# Mutating a minibinder against ABC-three component system middle component 6

The target is ABC-three component system middle component 6 from Acinetobacter, possibly a single domain of it.

Target sequence: MNNMFVKTENLNFAPPIVGAQILQLFKDQKTNKINVLDIMKHLKSQKKISPKTLYNALIFLYTIDLIDFNEPYVFLKNET

Starting binder sequence: MSKKQEVLLEFLKDLAEVMAEVKGKSPDELTPKEKKKIKKVFRKAMKKDPSLGKRLKKLKNNPEIAEDNQEFMELFEKFAQ

In silico complex, binder last:
């Protein structure tokens, strides 16, 4: 087996955890619209994250109705 | 950021912290104290936003997304009810 690698893979890259990092970025920038490439730059500056890991996190957030995606932007959804 | 979005952000941060504390453990290896902590994270969030459970259940309705989130779905099924 194998790989213990990197639990950076197991915990730091799980979609809900990366999703929290994305939501925190929206909160820190006080915005509801961020270019997906800027999200990727931010996450890479903190950890070595692949594009697949970002998109899995975005799909998680989209599925629970927190974001919309209209390339190249990710939008934090408005609430009533 | 809205109140419901803040509740979800806090929930995901609390969950990330607990998952880091129990990293490498299977569910059978969790101590009673660790189980209580996980359960408290879910209950705290659902108390602040009662609709959170419905929102999270949407992950079950898409098996491909649930498959990509299996660790989270196991915690949700075991501790959020």
């Amino acid at each position: 087996m194998n790989n213990m690698f990197v639990k950076t893979e197991n915990l730091n890259f799980a979609p809900p955890i990366v999703g929290a990092q994305i939501l925190q970025l929206f909160k820190d920038q006080k915005t509801n619209k961020i270019n997906v490439l800027d999200i990727m730059k931010h996450l890479k500056s903190q950890k070595k994250i692949s594009p697949k890991t970002l998109y899995n996190a975005l799909i998680f957030l989209y599925t629970i109705d927190l974001i919309d995606f209209n390339e190249p932007y990710v939008f934090l959804k408005n609430e009533t | 950021m809205s109140k419901k979005q803040e509740v979800l952000l806090e929930f995901l941060k609390d969950l990330a912290e607990v998952m880091a504390e129990v990293k490498g453990k299977s569910p059978d290896e969790l101590t009673p104290k660790e189980k209580k902590k996980i359960k408290k994270v879910f209950r705290k969030a659902m108390k602040k936003d009662p609709s959170l459970g419905k929102r999270l259940k949407k992950l079950k309705n898409n098996p491909e997304i649930a498959e990509d989130n299996q660790e989270f779905m196991e915690l949700f099924e075991k501790f959020a009810q």

All structures and outcomes here are computed rather than measured, so real binding may differ.

## I to L at position 65, Q to K at position 70

True or false: these mutations are predicted to boost affinity over the incumbent (the best design so far, here the starting binder).

Result: False; predicted affinity stays about level. In the binder's fourth helix, L65 keeps isoleucine's hydrophobic contacts with target I59 and T63 and adds F60, while binder K23 loses target L11. Position 70 has no lasting contact either way. The incumbent stays.

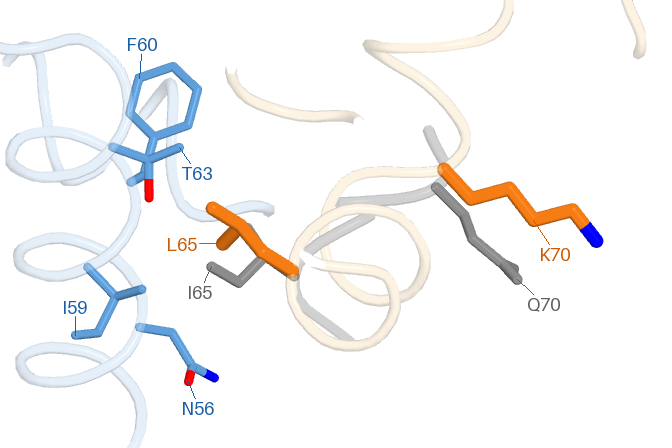
I to L at position 65 and Q to K at position 70, with target N56, I59, F60 and T63; old side chains are gray, new ones orange and target residues blue. In every panel, a dashed line is a polar contact in that particular model; the text follows the consensus of the predictions, so the two can differ.

## M to Y at position 19

Does this mutation make the binder weaker in the model?

Result: No, predicted binding is essentially unchanged. In the binder's first helix, M19 rests against target L11, whereas the aromatic Y19 rests against I17. One hydrophobic contact seems to substitute for another, and the incumbent stays.

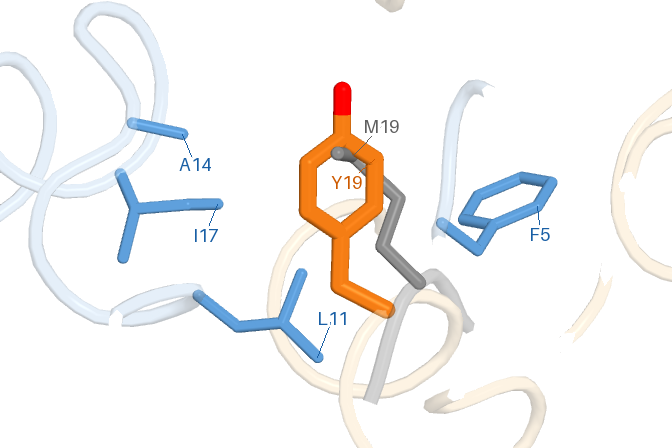
M to Y at position 19, with target F5, L11, A14 and I17.

## K to R at position 4, L to K at position 9, L to A at position 12

Do these mutations compromise predicted recognition of the target?

Result: Yes, and the mutant cannot be placed reliably. In the incumbent's first helix, K4 touches target E79, L9 covers A20, L23 and Q24, and L12 covers P16, A20 and F60. Adding charge and removing bulk on this largely nonpolar surface may be costly, though no mutation is isolated. The incumbent stays.

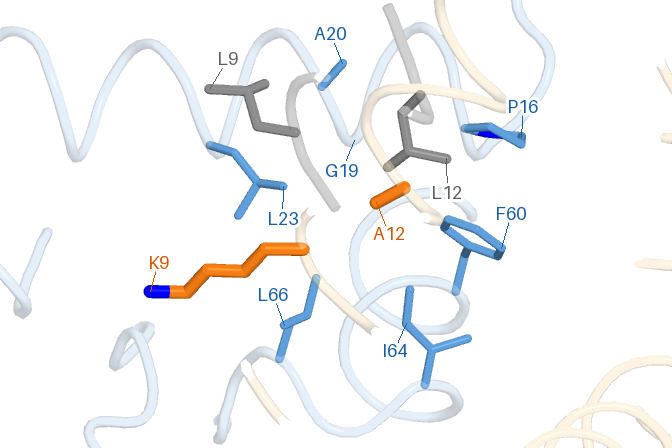
L to A at position 12 and L to K at position 9, with target P16, A20, L23 and F60.

## A to S at position 20, R to L at position 55

Is the expected effect on affinity positive, negative, or null?

Result: Negative, so the incumbent stays. Binder A20 only grazes target L11, while R55, in the third helix, lies against target I64. The mutant's binding position is uncertain, leaving the new contacts and the responsible mutation unknown.

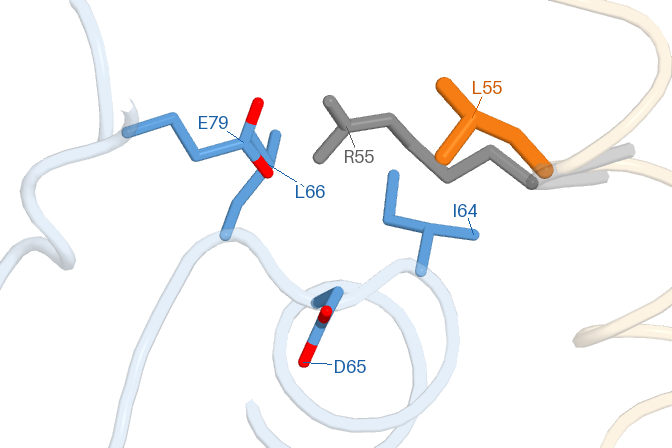
R to L at position 55, with target I64, D65, L66 and E79.

## L to N at position 9, L to T at position 59

How do these substitutions alter the modelled interaction?

Result: It is greatly diminished, with no dependable bound arrangement. Binder L9 ordinarily covers target A20, L23 and Q24, and binder L59, in the third helix, covers target F60, T63 and I64. Smaller, polar replacements probably strip hydrophobic packing from both patches. The incumbent stays.

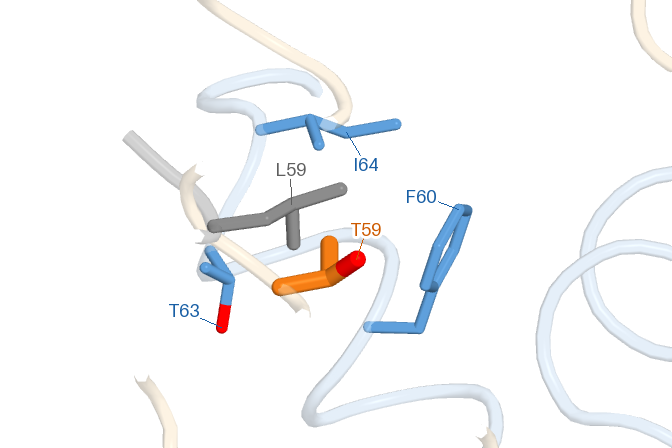
L to T at position 59, with target F60, T63 and I64.

## K to T at position 58

True or false: this mutation is expected to raise affinity.

Result: False; predicted affinity falls. K58, in the binder's third helix, forms a salt bridge with target D65, which short, neutral threonine cannot do. That loss plausibly matters in this design, although the model cannot settle where the mutant sits. The incumbent stays.

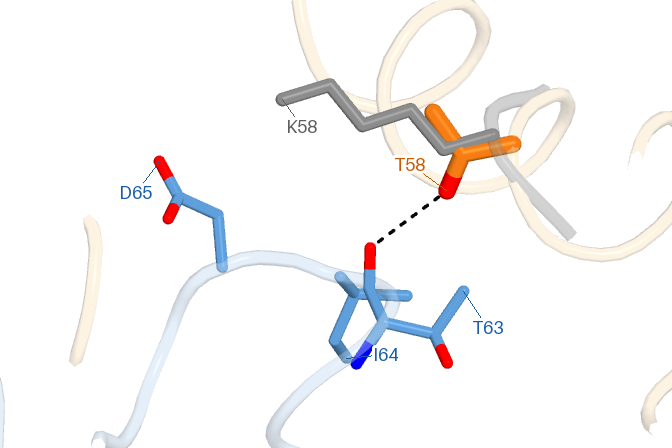
K to T at position 58, with target T63, I64 and D65.

## K to R at position 4, D to Q at position 68

Is this mutant predicted to be a weaker binder?

Result: No, a stronger one, and it becomes the incumbent. Binder R4 touches target E79 as lysine does. In the fourth helix, D68 scarcely reaches target P15 and N56, but the longer, neutral Q68 lies against N56 and hydrogen bonds to it. That bond is a plausible explanation, though neither mutation is tested alone.

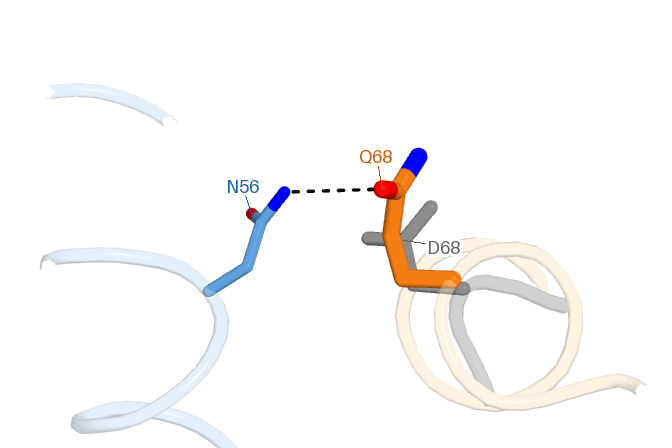
D to Q at position 68, with target N56.

## E to K at position 6

Is recognition of the target compromised in the model?

Result: Yes, predicted recognition suffers. E6, in the binder's first helix, forms a salt bridge with target K27. Lysine reverses the charge and holds no stable contact. A new salt bridge between binder R4 and target E79 apparently fails to compensate, and the incumbent stays.

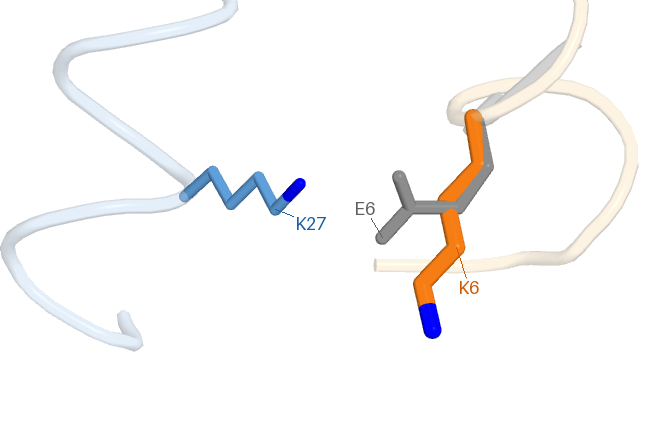
E to K at position 6, with target K27.

## Q to A at position 5, K to Q at position 13, I to V at position 38

Do these mutations have a positive, negative, or null effect on predicted affinity?

Result: Positive, making this mutant the incumbent. Binder A5 still touches target L76 but gives up glutamine's hydrogen bond to the target K77 backbone. Binder Q13 preserves lysine's hydrogen bond to target Q24, and position 38, in the second helix, stays off the interface. The binder shifts, its L8 gaining target L23 and its K23 losing target L11. Better seating may explain the gain, but no single mutation can be credited.

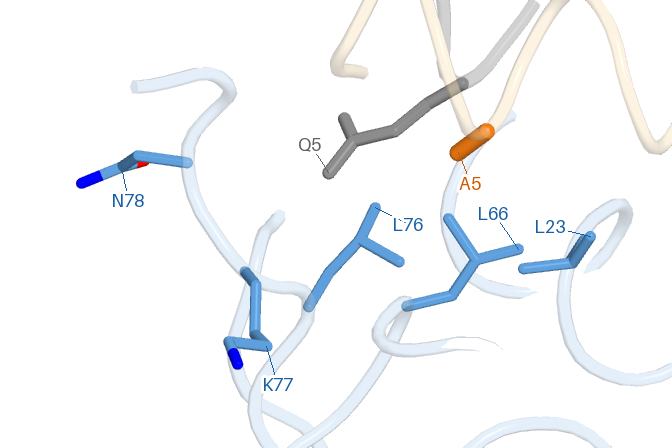
Q to A at position 5, with target L23, L66, L76 and K77.

## L to Y at position 9, L to V at position 12, K to H at position 58

What do these substitutions do to the predicted interaction?

Result: They leave its strength about the same, and the incumbent stays. The binder repositions: of leucine's three target partners, Y9 keeps only L23, while V12 trades target P16 for L23 and L61 and retains A20. Binder H58 loses the salt bridge to target D65, but binder R4 forms one instead, perhaps offsetting the loss.

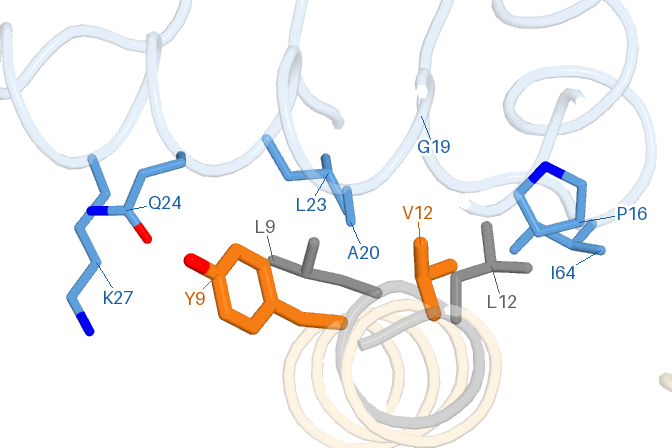
L to V at position 12 and L to Y at position 9, with the old binder laid onto the new pose beside target P16, A20, L23 and Q24.

## K to P at position 23

True or false: the model gives this mutant higher affinity.

Result: True, predicted affinity rises, and this mutant becomes the incumbent. K23 sits in a binder loop near target K7, bringing two positive charges together. Proline makes no persistent contact, so the benefit probably comes from relieving repulsion, or possibly from stiffening the loop.

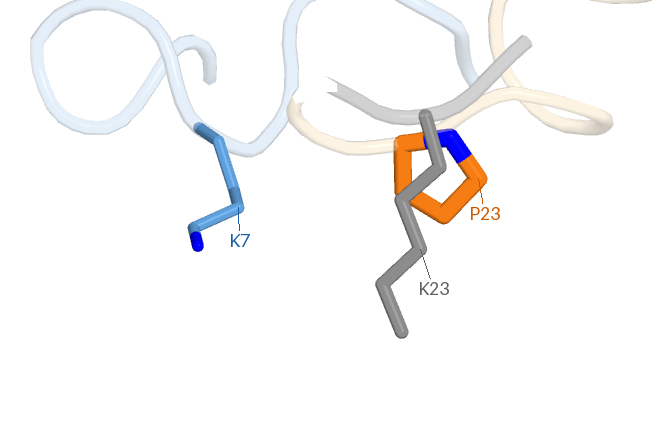
K to P at position 23, with target K7.

## L to I at position 15, R to Q at position 43, L to I at position 59

Should this mutant bind more weakly, according to the model?

Result: Yes, it is predicted to be weaker. Binder L15, in the first helix, touches target M4, and I15 does not. Binder I59 keeps target F60 and I64 but loses T63, and binder L56 slips off target I64. Position 43 has no regular contact before or after. Isoleucine branches nearer the backbone than leucine, which may spoil the fit at either site. The incumbent stays.

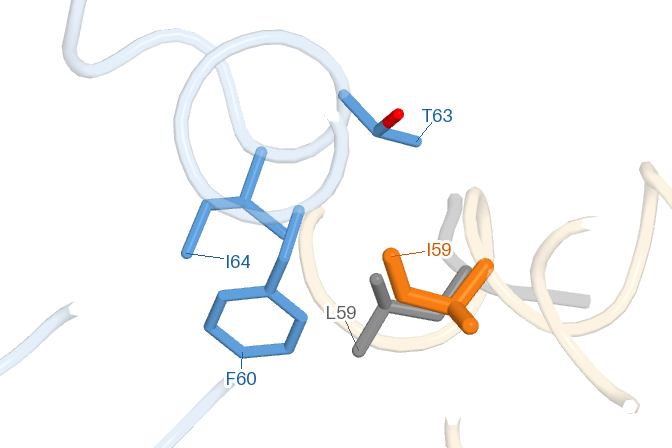
L to I at position 59, with target F60, T63 and I64.

## I to L at position 65

Does this mutation, on its own, impair predicted recognition?

Result: Yes, it does. Binder I65 now touches only target I59. Leucine adds T63, and binder N69 gains target P16, but binder K58 no longer lies against target D65. The contacts do not clearly explain the decline, and the earlier level outcome involves a different background and a second mutation. The incumbent stays.

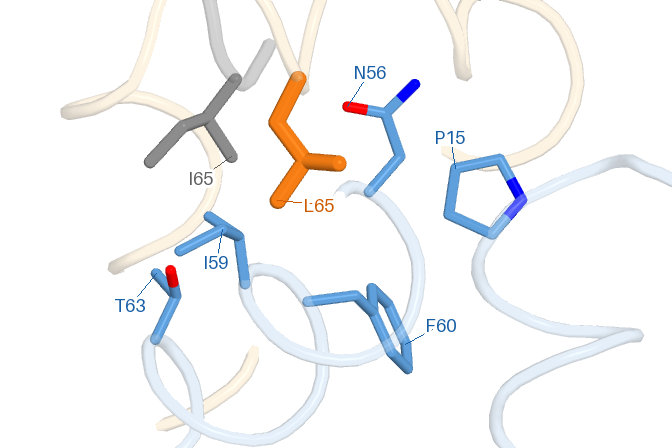
I to L at position 65, with target P15, N56, I59, F60 and T63.

## L to Y at position 9, L to M at position 15

Is the computed effect on affinity positive, negative, or null?

Result: Strongly negative. Binder Y9 retains target A20, L23 and Q24 and adds a hydrogen bond to Q24. However, the binder moves, its M15 misses target M4, and its L56 loses target I64. Tyrosine is tolerated earlier alongside a smaller residue at position 12, so its cost may depend on its neighbors, or methionine may be responsible. The incumbent stays.

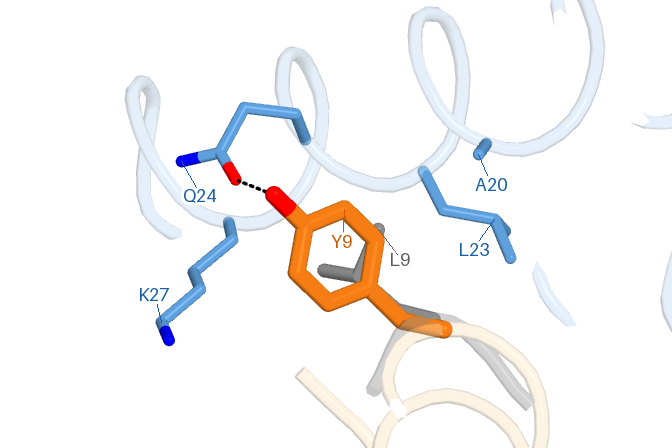
L to Y at position 9, with target A20, L23, Q24 and K27.

## T to S at position 31, K to A at position 60, I to L at position 65

How does the modelled interaction respond to these substitutions?

Result: It is diminished, and the incumbent stays. Binder positions 31, in a loop, and 60, in the third helix, have no lasting target contact in either form. L65 again adds target T63 to I59, while binder K58 trades packing against target D65 for T63 and binder L56 loses target I64. Leucine at 65 alone also lowers predicted affinity, making it a likely contributor.

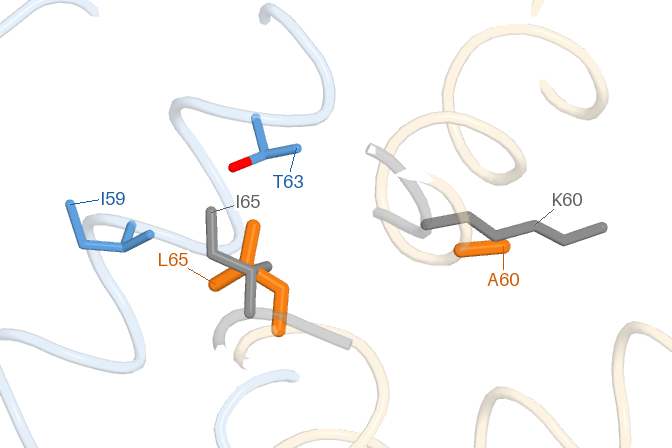
I to L at position 65 and K to A at position 60, with target I59 and T63.

## L to V at position 15, A to F at position 20

True or false: these mutations should boost predicted affinity.

Result: False; predicted affinity drops. In the binder's first helix, A20 touches target N3, whereas bulky F20 reaches L11, N12 and I17. Meanwhile binder V15 misses target M4, binder L12 swaps target P16 for F60, and binder L56 loses target I64. The ring's new contacts apparently do not offset these changes. The incumbent stays.

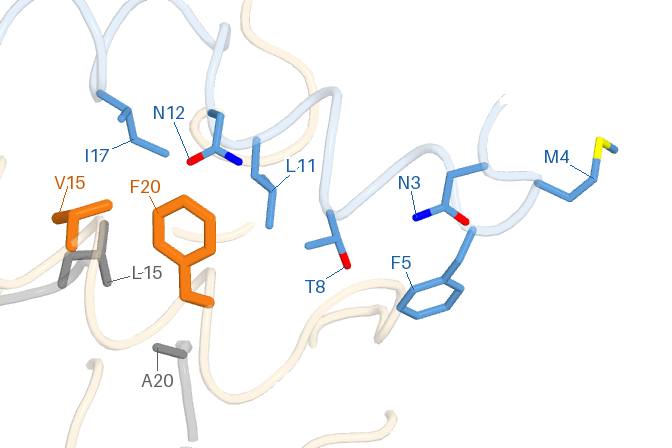
A to F at position 20 and L to V at position 15, with target N3, M4, L11, N12 and I17.

## What this target wants from a binder

The best design is the mutant that introduces K to P at position 23. It also carries K to R at position 4, Q to A at position 5, K to Q at position 13, I to V at position 38 and D to Q at position 68. Its interface is confidently modelled, and it is predicted to bind far better than the starting binder.

Final binder sequence: MSKRAEVLLEFLQDLAEVMAEVPGKSPDELTPKEKKKVKKVFRKAMKKDPSLGKRLKKLKNNPEIAEQNQEFMELFEKFAQ

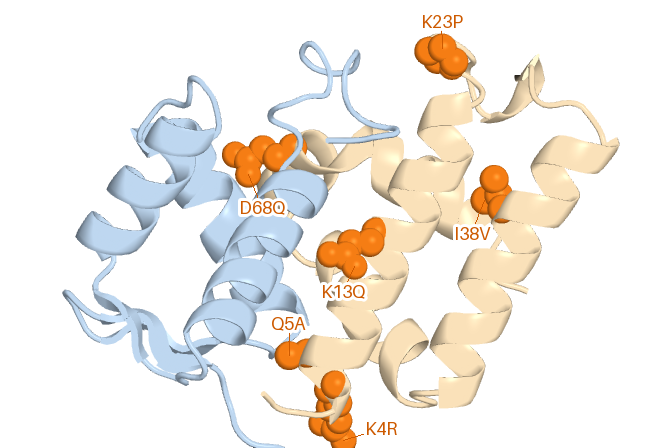
The final complex, with the target pale blue, the binder pale orange and side chains that differ from the start as orange spheres.

The predictions favor a hydrophobic center. Binder L8, L9 and L12 cover target P16, A20, L23, I64 and L66, while binder L59, I65 and F72 cover target P16, I59, F60, T63 and I64. They also favor leucine at binder position 15, against target M4: every replacement loses that contact and fares worse, though always alongside other mutations.

Around this center, the model prefers complementary polar side chains: binder E6 near target K27, a positive partner such as binder K58 for target D65, and glutamines at binder positions 13 and 68 to hydrogen bond with target Q24 and N56.

The predictions argue against lysine at binder positions 6 and 23, where it faces target lysines, and against leucine at 65 in the improved design. Less certainly, they disfavor small polar or charged replacements for the central leucines. Added contacts alone do not ensure better predicted binding.